# Mutating a minibinder against a mite tRNA deaminase

The target was tRNA-specific adenosine deaminase 2 from Aceria tosichella, a member of the enzyme family that converts adenosine to inosine in tRNA.

Target sequence: MKDSLFQECVEQAELALSEKEVAIGCVFYNTQTNEIIARGRNSVNASKNATRHAEMNCIDDTLRWCHDNQLEPDDLWPQLDVYVTCEPCIMCARILRNLKFNCVYYGCSNERFGGCRSVLNVANDDKIIKEKKLEFVYGIRERETINLLKTFYSAENLNAPDGLRKVKKPRLDLGTKTTITTTTEANNT

Starting 65-residue minibinder: NELEYDIEIANKLIEYAEKYTDDSPVTEYAIKVFKDMIEYLAENRDEEDIEAVLEEMKEHFFDGS

The predicted pose of the binder on its target:
Amino acid sequence: MKDSLFQECVEQAELALSEKEVAIGCVFYNTQTNEIIARGRNSVNASKNATRHAEMNCIDDTLRWCHDNQLEPDDLWPQLDVYVTCEPCIMCARILRNLKFNCVYYGCSNERFGGCRSVLNVANDDKIIKEKKLEFVYGIRERETINLLKTFYSAENLNAPDGLRKVKKPRLDLGTKTTITTTTEANNT
Amino acid sequence: NELEYDIEIANKLIEYAEKYTDDSPVTEYAIKVFKDMIEYLAENRDEEDIEAVLEEMKEHFFDGS
């Protein structure tokens, strides 16, 4: 895990916040070439497209990059690490697992829709999902990423029309955790 | 019964998400994966999380002001 790459995610989350989007940022990093392939952030509100999460925008940009460079995306995804400020949602976690991404490094939990640990564990399912389990590490700069989300939801509540200040999420666990959940502790187990 | 009701609600959520598609192949893939997850939820009925997940999907796709 590289802190400078996570800092790039935080910067994308801050841009999302300035654009009145949920403050989630994402970076795709190629572990073999040591290059950032994509930077992205949540754009659900601007696009009016509920699937435009930070990870999906990075995937879209990566596909365009592959097309422009005549590269096969299926050869690329397994080389990529995902850095993201918030736990991938169920949709994104399933997609990242389907595409066989190498590892996901994330900050705070997504208690409302998280797909790695928090709501429906599609990263680790072995009953129905046959793809290799998605590896992830969580809790990176967790307090900071929680504060980014709190800033967005506080601003949303102040600006909510007709007093619709009902969108409140339970506060995320404030503990710092660096645990590889889908990887056995092979280096430690 | 509850399964048919849960599936009907999930299908309405998928129809709503498809209304906000663009011409990106990524959006089409995301919708397909979302549909597969709905089928996963329907087959895994003993999870108490199913109702909570469907409620979050509804809130996420319909209440994202």

The site took in two helical stretches of the target, M56 to L63 and I90 to L99, along with loops bearing N49 to H53, C89, R112, F113, L120, I128 and L172. All structures and effects here came from a structural model and, though plausible, have not been checked by experiment.

The starting design, which the model could not place reliably on the target, served as the first running best. Each mutant was made from the running best and compared with it.

## 1. E56Q

E56Q, in binder helix 3, was predicted to boost binding and became the running best. The binder now had a well-defined position, with Q56 against target C89, I90 and F113 and hydrogen-bonded to the backbone of I90 and M91. A neutral amide probably suited this largely nonpolar spot better than a carboxylate, which is costly to bury.

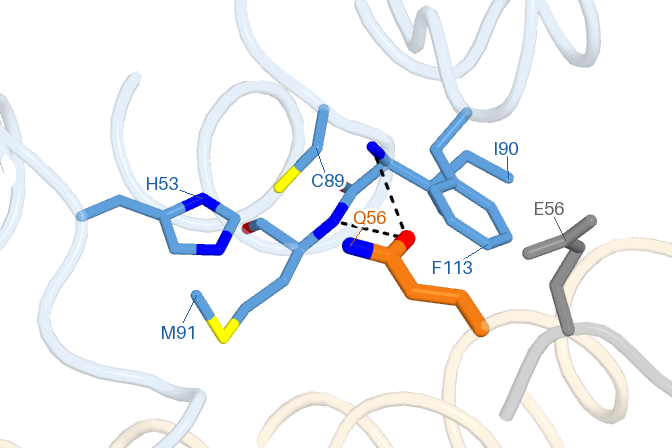
E56Q near target H53, C89, I90, M91 and F113, with the old binder laid onto the new pose (old side chain gray, new orange, target residues blue). Here and below, any dashes link polar atoms that lie close in one sampled model; the text follows the consensus of the predictions, so the two can differ.

## 2. D49L

The model predicted that D49L, also in helix 3, would sharply diminish binding, and it was dropped. D49 had rested against target L120, but the mutant could not be docked with any certainty. Leucine looked a natural partner for L120, so this contact did not explain the loss.

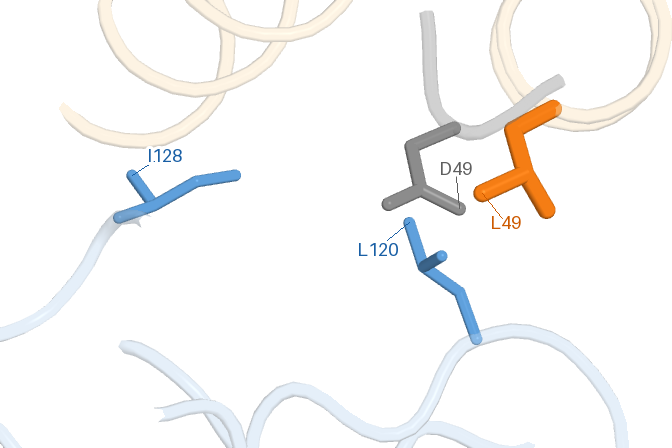
D49L with target L120 and I128.

## 3. Y40E

Y40E in helix 2 gave a predicted boost to binding and was carried forward. The tyrosine had leaned on target I128, whereas the glutamate formed a salt bridge with target R94. Pairing with that arginine was apparently worth more than the ring's contact.

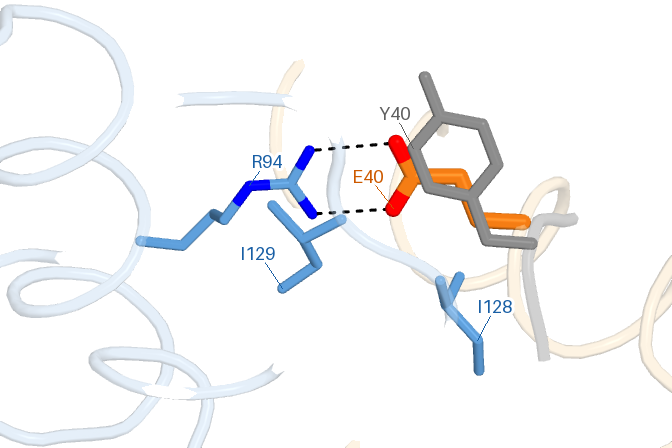
Y40E with target R94, I128 and I129.

## 4. I9M, A30E and M37W

Together, I9M, A30E and M37W were predicted to diminish binding greatly, and none was kept. No reliable binding mode remained. I9, in helix 1, had made no consistent target contact, while in helix 2, A30 had sat against target T51 and M91, and M37 against I90 and R94. A buried charge at 30 or an oversized ring at 37 could have spoiled the fit, but neither was tested alone.

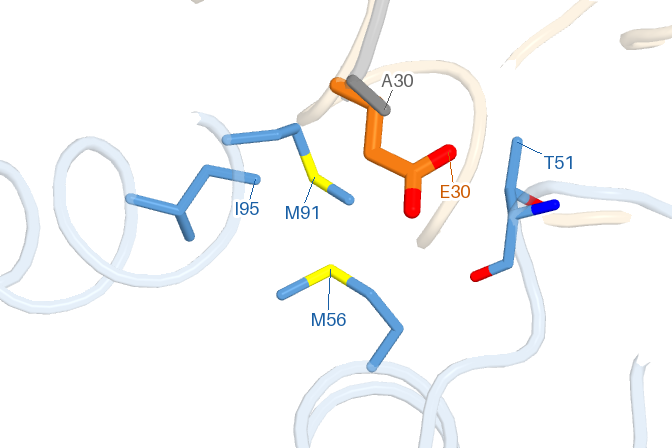
A30E with target T51, M56, M91 and I95.

## 5. V26T

Predicted binding was essentially unchanged by V26T in helix 2, so valine stayed. V26 had touched target M56 and D60. Threonine kept both, reached I59 and hydrogen-bonded to R52 and D60, but the binder shifted and its S24 lost a hydrogen bond to R52. The gains and losses seemed to cancel.

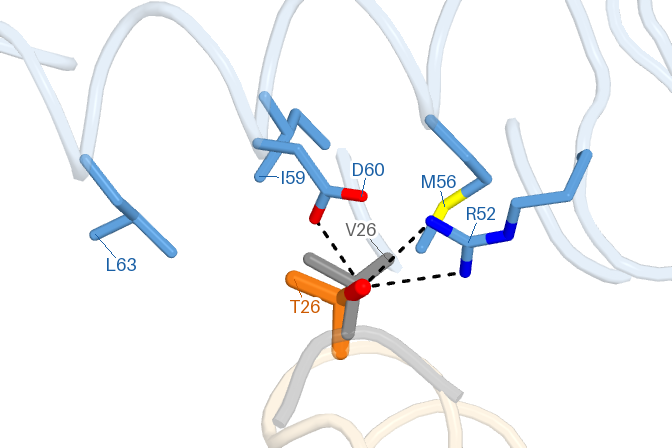
V26T with target R52, M56, I59, D60 and L63.

## 6. Y16V, M37D and D63E

Combining Y16V, M37D and D63E was predicted to diminish binding severely, and the mutant was set aside. The model could no longer settle on a placement. Of the original residues, only M37 had steadily touched the target, at I90 and R94; Y16 lay in helix 1 and D63 in a loop. A short, charged aspartate would cover I90 poorly, though the other two mutations could have contributed.

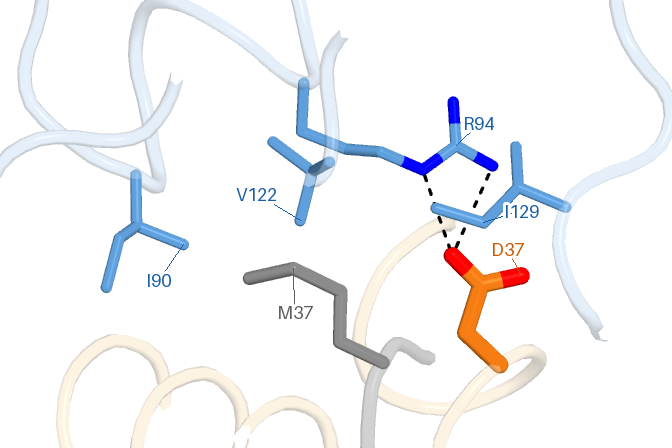
M37D with target I90, R94, V122 and I129.

## 7. H60V

With H60V in helix 3, the model predicted a large boost to binding, giving a new running best. Histidine had contacted target A50, T51 and M91 and hydrogen-bonded to H53; valine touched only M91. Elsewhere, binder S24 and T27 lost their hydrogen bonds to target R52 and N49, and A30 left T51, while binder P25 and Y29 gained contacts with target L63 and I59. The small nonpolar residue may have let helix 2 settle onto these hydrophobic side chains.

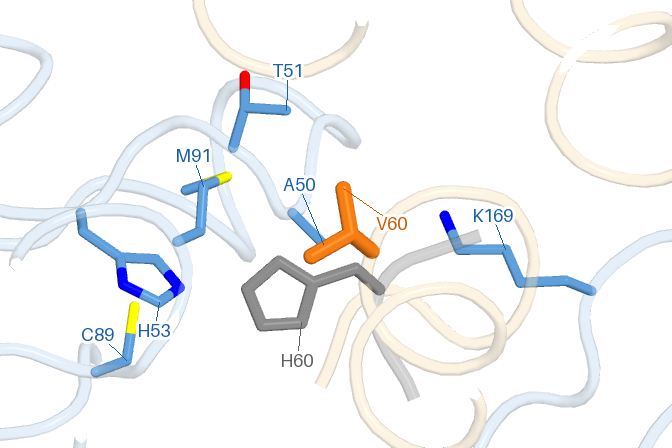
H60V with target A50, T51, H53, C89, M91 and K169.

## 8. D36E

D36E in helix 2 made no appreciable difference to predicted binding and was not adopted. Aspartate had only grazed target R94 and N98. The longer glutamate made a salt bridge with R94 and a hydrogen bond to N98, but it also lay near target E131, whose repulsion may have offset the gain.

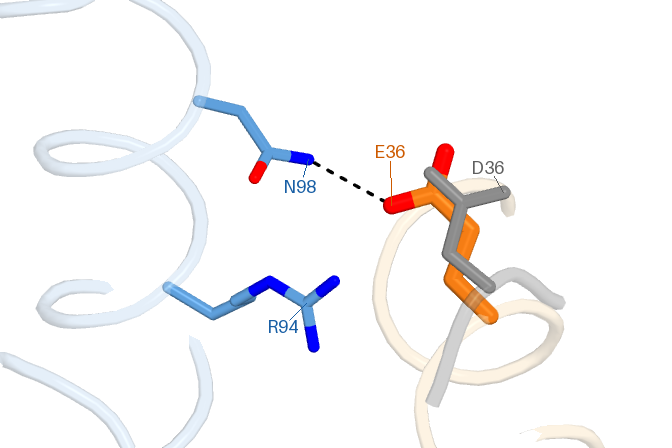
D36E with target R94 and N98.

## 9. V60E

V60E was predicted to diminish binding, and valine was retained. Glutamate gave up target M91 to touch A50 and hydrogen-bond to H53, much as histidine had. The hydrogen bonds from binder S24 and T27 returned and F61 met target T51, but P25 and Y29 lost L63 and I59. Both polar residues tried at 60 thus seemed to favor a less hydrophobic, poorer seating.

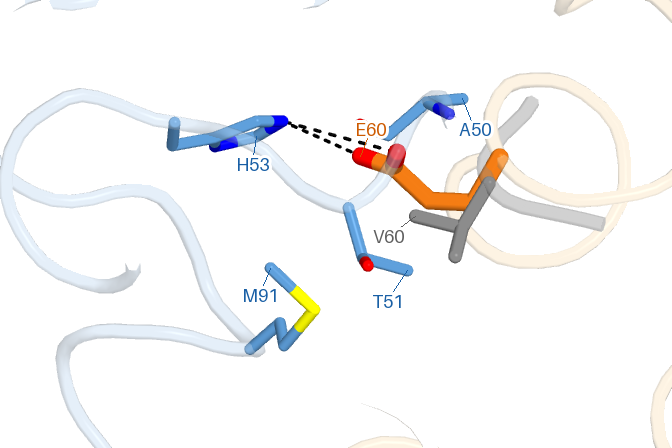
V60E with target A50, T51, H53 and M91.

## 10. L13K, V53E and E59L

For L13K, V53E and E59L together, predicted binding was much diminished, and the running best stood. In helix 1, position 13 lost its contact with target L172. In helix 3, E53 lay against target L120, which valine had only brushed, and L59 kept F113 but lost the salt bridge to R112. The binder moved, gaining polar links to target R52 and N49 while leaving I59, L63 and L99. No single mutation could be blamed.

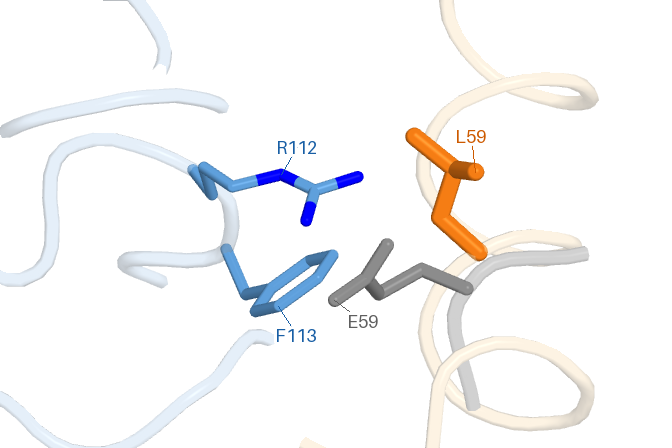
E59L with target R112 and F113, the old binder laid onto the new pose.

## 11. Y16V, E40Q and E59F

The mutant carrying Y16V, E40Q and E59F was predicted to diminish binding steeply and was discarded. Position 16 still made no steady target contact. Q40 kept target I128 but had only a hydrogen bond to R94, and F59 lay against R112 and F113 without a salt bridge. The binder shifted, its S24 and T27 regaining their hydrogen bonds as P25 left target L63 and V60 left M91. Losing two ion pairs may have mattered, as might weakening the binder's fold at 16.

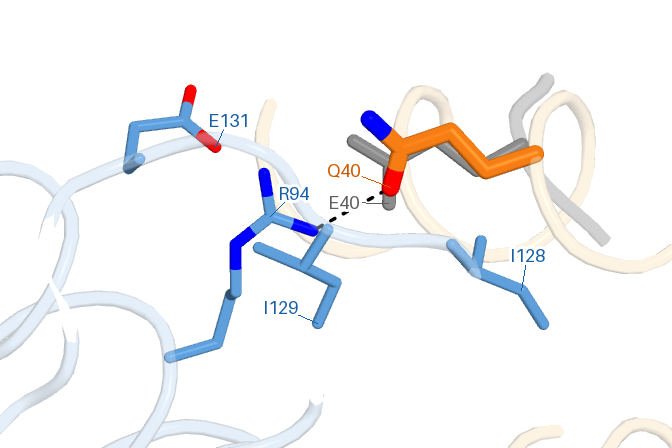
E40Q with target R94, I128, I129 and E131.

## 12. D49L

Made on the current running best, D49L was again predicted to diminish binding strongly and was rejected. Leucine touched target L120 just as aspartate had. The binder shifted, however, gaining hydrogen bonds to target N49, T51 and R52 and losing I59 and L63. The local contacts gave no reason for this.

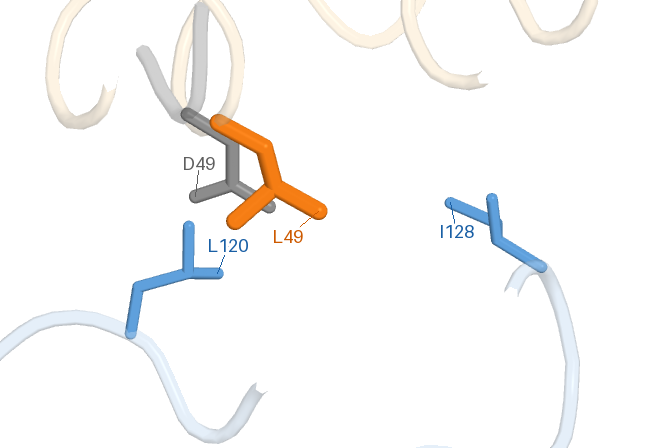
D49L with target L120 and I128.

## 13. Y5N, L41Y and E59V

Y5N, L41Y and E59V were jointly predicted to boost binding, and all three entered the running best. Position 5, in helix 1, made no steady target contact before or after. In helix 2, L41 had scarcely reached target I128, whereas tyrosine covered both I128 and L120. V59 kept target F113 without the R112 salt bridge, and binder E40 no longer lay close to target E131. The tyrosine's broader contact was a plausible contributor, but its effect was not isolated.

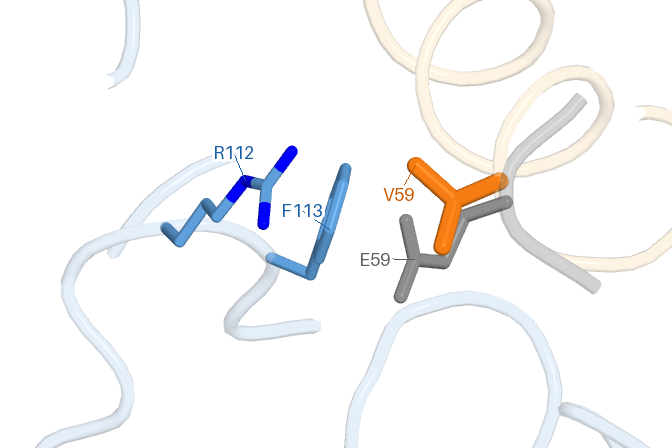
E59V with target R112 and F113.

## 14. V60E

On this background, V60E was predicted to diminish binding heavily, so valine again remained. Glutamate once more traded target M91 for A50 and H53, and hydrogen bonds to N49 and R52 replaced the contacts with I59 and L63. Binder E40 also approached target E131, while D36 moved away from it. The repeat supported a preference for a small hydrophobic residue at 60.

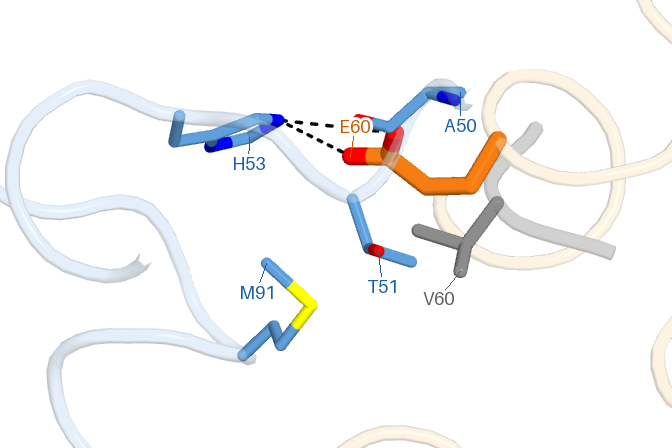
V60E with target A50, T51, H53 and M91.

## 15. Q56F

A large drop in predicted binding followed Q56F, which was not kept. Phenylalanine contacted target C89, I90, M91 and F113, but could not make glutamine's hydrogen bond to the M91 backbone, and binder V60 lost touch with M91. The ring was probably too bulky and left a backbone group unsatisfied.

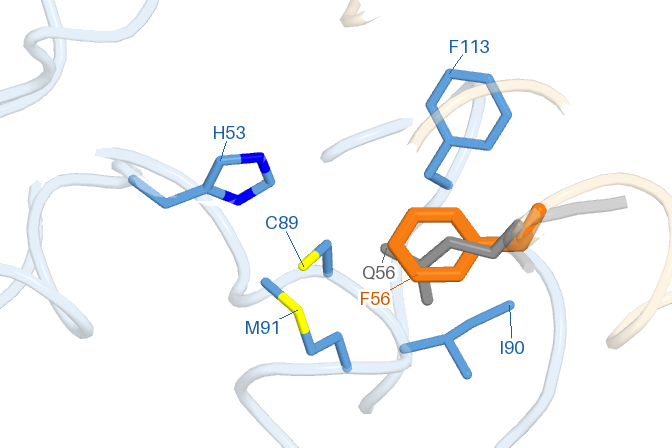
Q56F with target H53, C89, I90, M91 and F113.

## The final design

The best design overall was mutant 13, carrying Y5N, Y40E, L41Y, E56Q, E59V and H60V. It was predicted to bind far better than the start, with a confidently modelled interface.

Final sequence: NELENDIEIANKLIEYAEKYTDDSPVTEYAIKVFKDMIEEYAENRDEEDIEAVLEQMKVVFFDGS

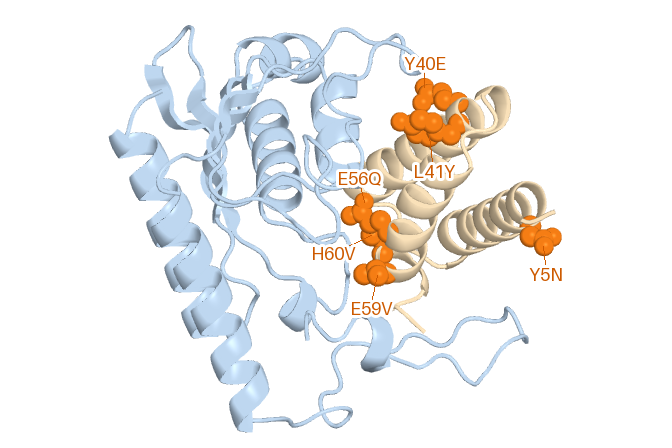
The final complex, with the target pale blue, the binder pale orange and side chains that differ from the start as orange spheres.

## What the target wants

The predictions favored a mostly hydrophobic face on binder helices 2 and 3. Binder P25, V26, Y29 and V33 covered target M56, I59, L63, I95 and L99, while A30, F34 and V60 gathered around M91. Binder M37 met I90, Y41 spanned L120 and I128, V59 touched F113, and F62 reached L172 and L174.

Single mutations gave the clearest preferences: a neutral amide at 56 to hydrogen-bond with the target backbone, a small nonpolar residue at 60, and a glutamate at 40 to pair with target R94. Aspartate was also preferred to leucine at 49, for reasons that remained unclear.

The predictions argued against a charge or a large ring at 56, against polar residues at 60 and, less firmly, against disturbing A30 or M37. Extra polar contacts from 26 or 36 brought no net gain, and hydrogen bonds to target N49 and R52 were a poor exchange for hydrophobic contact with I59 and L63.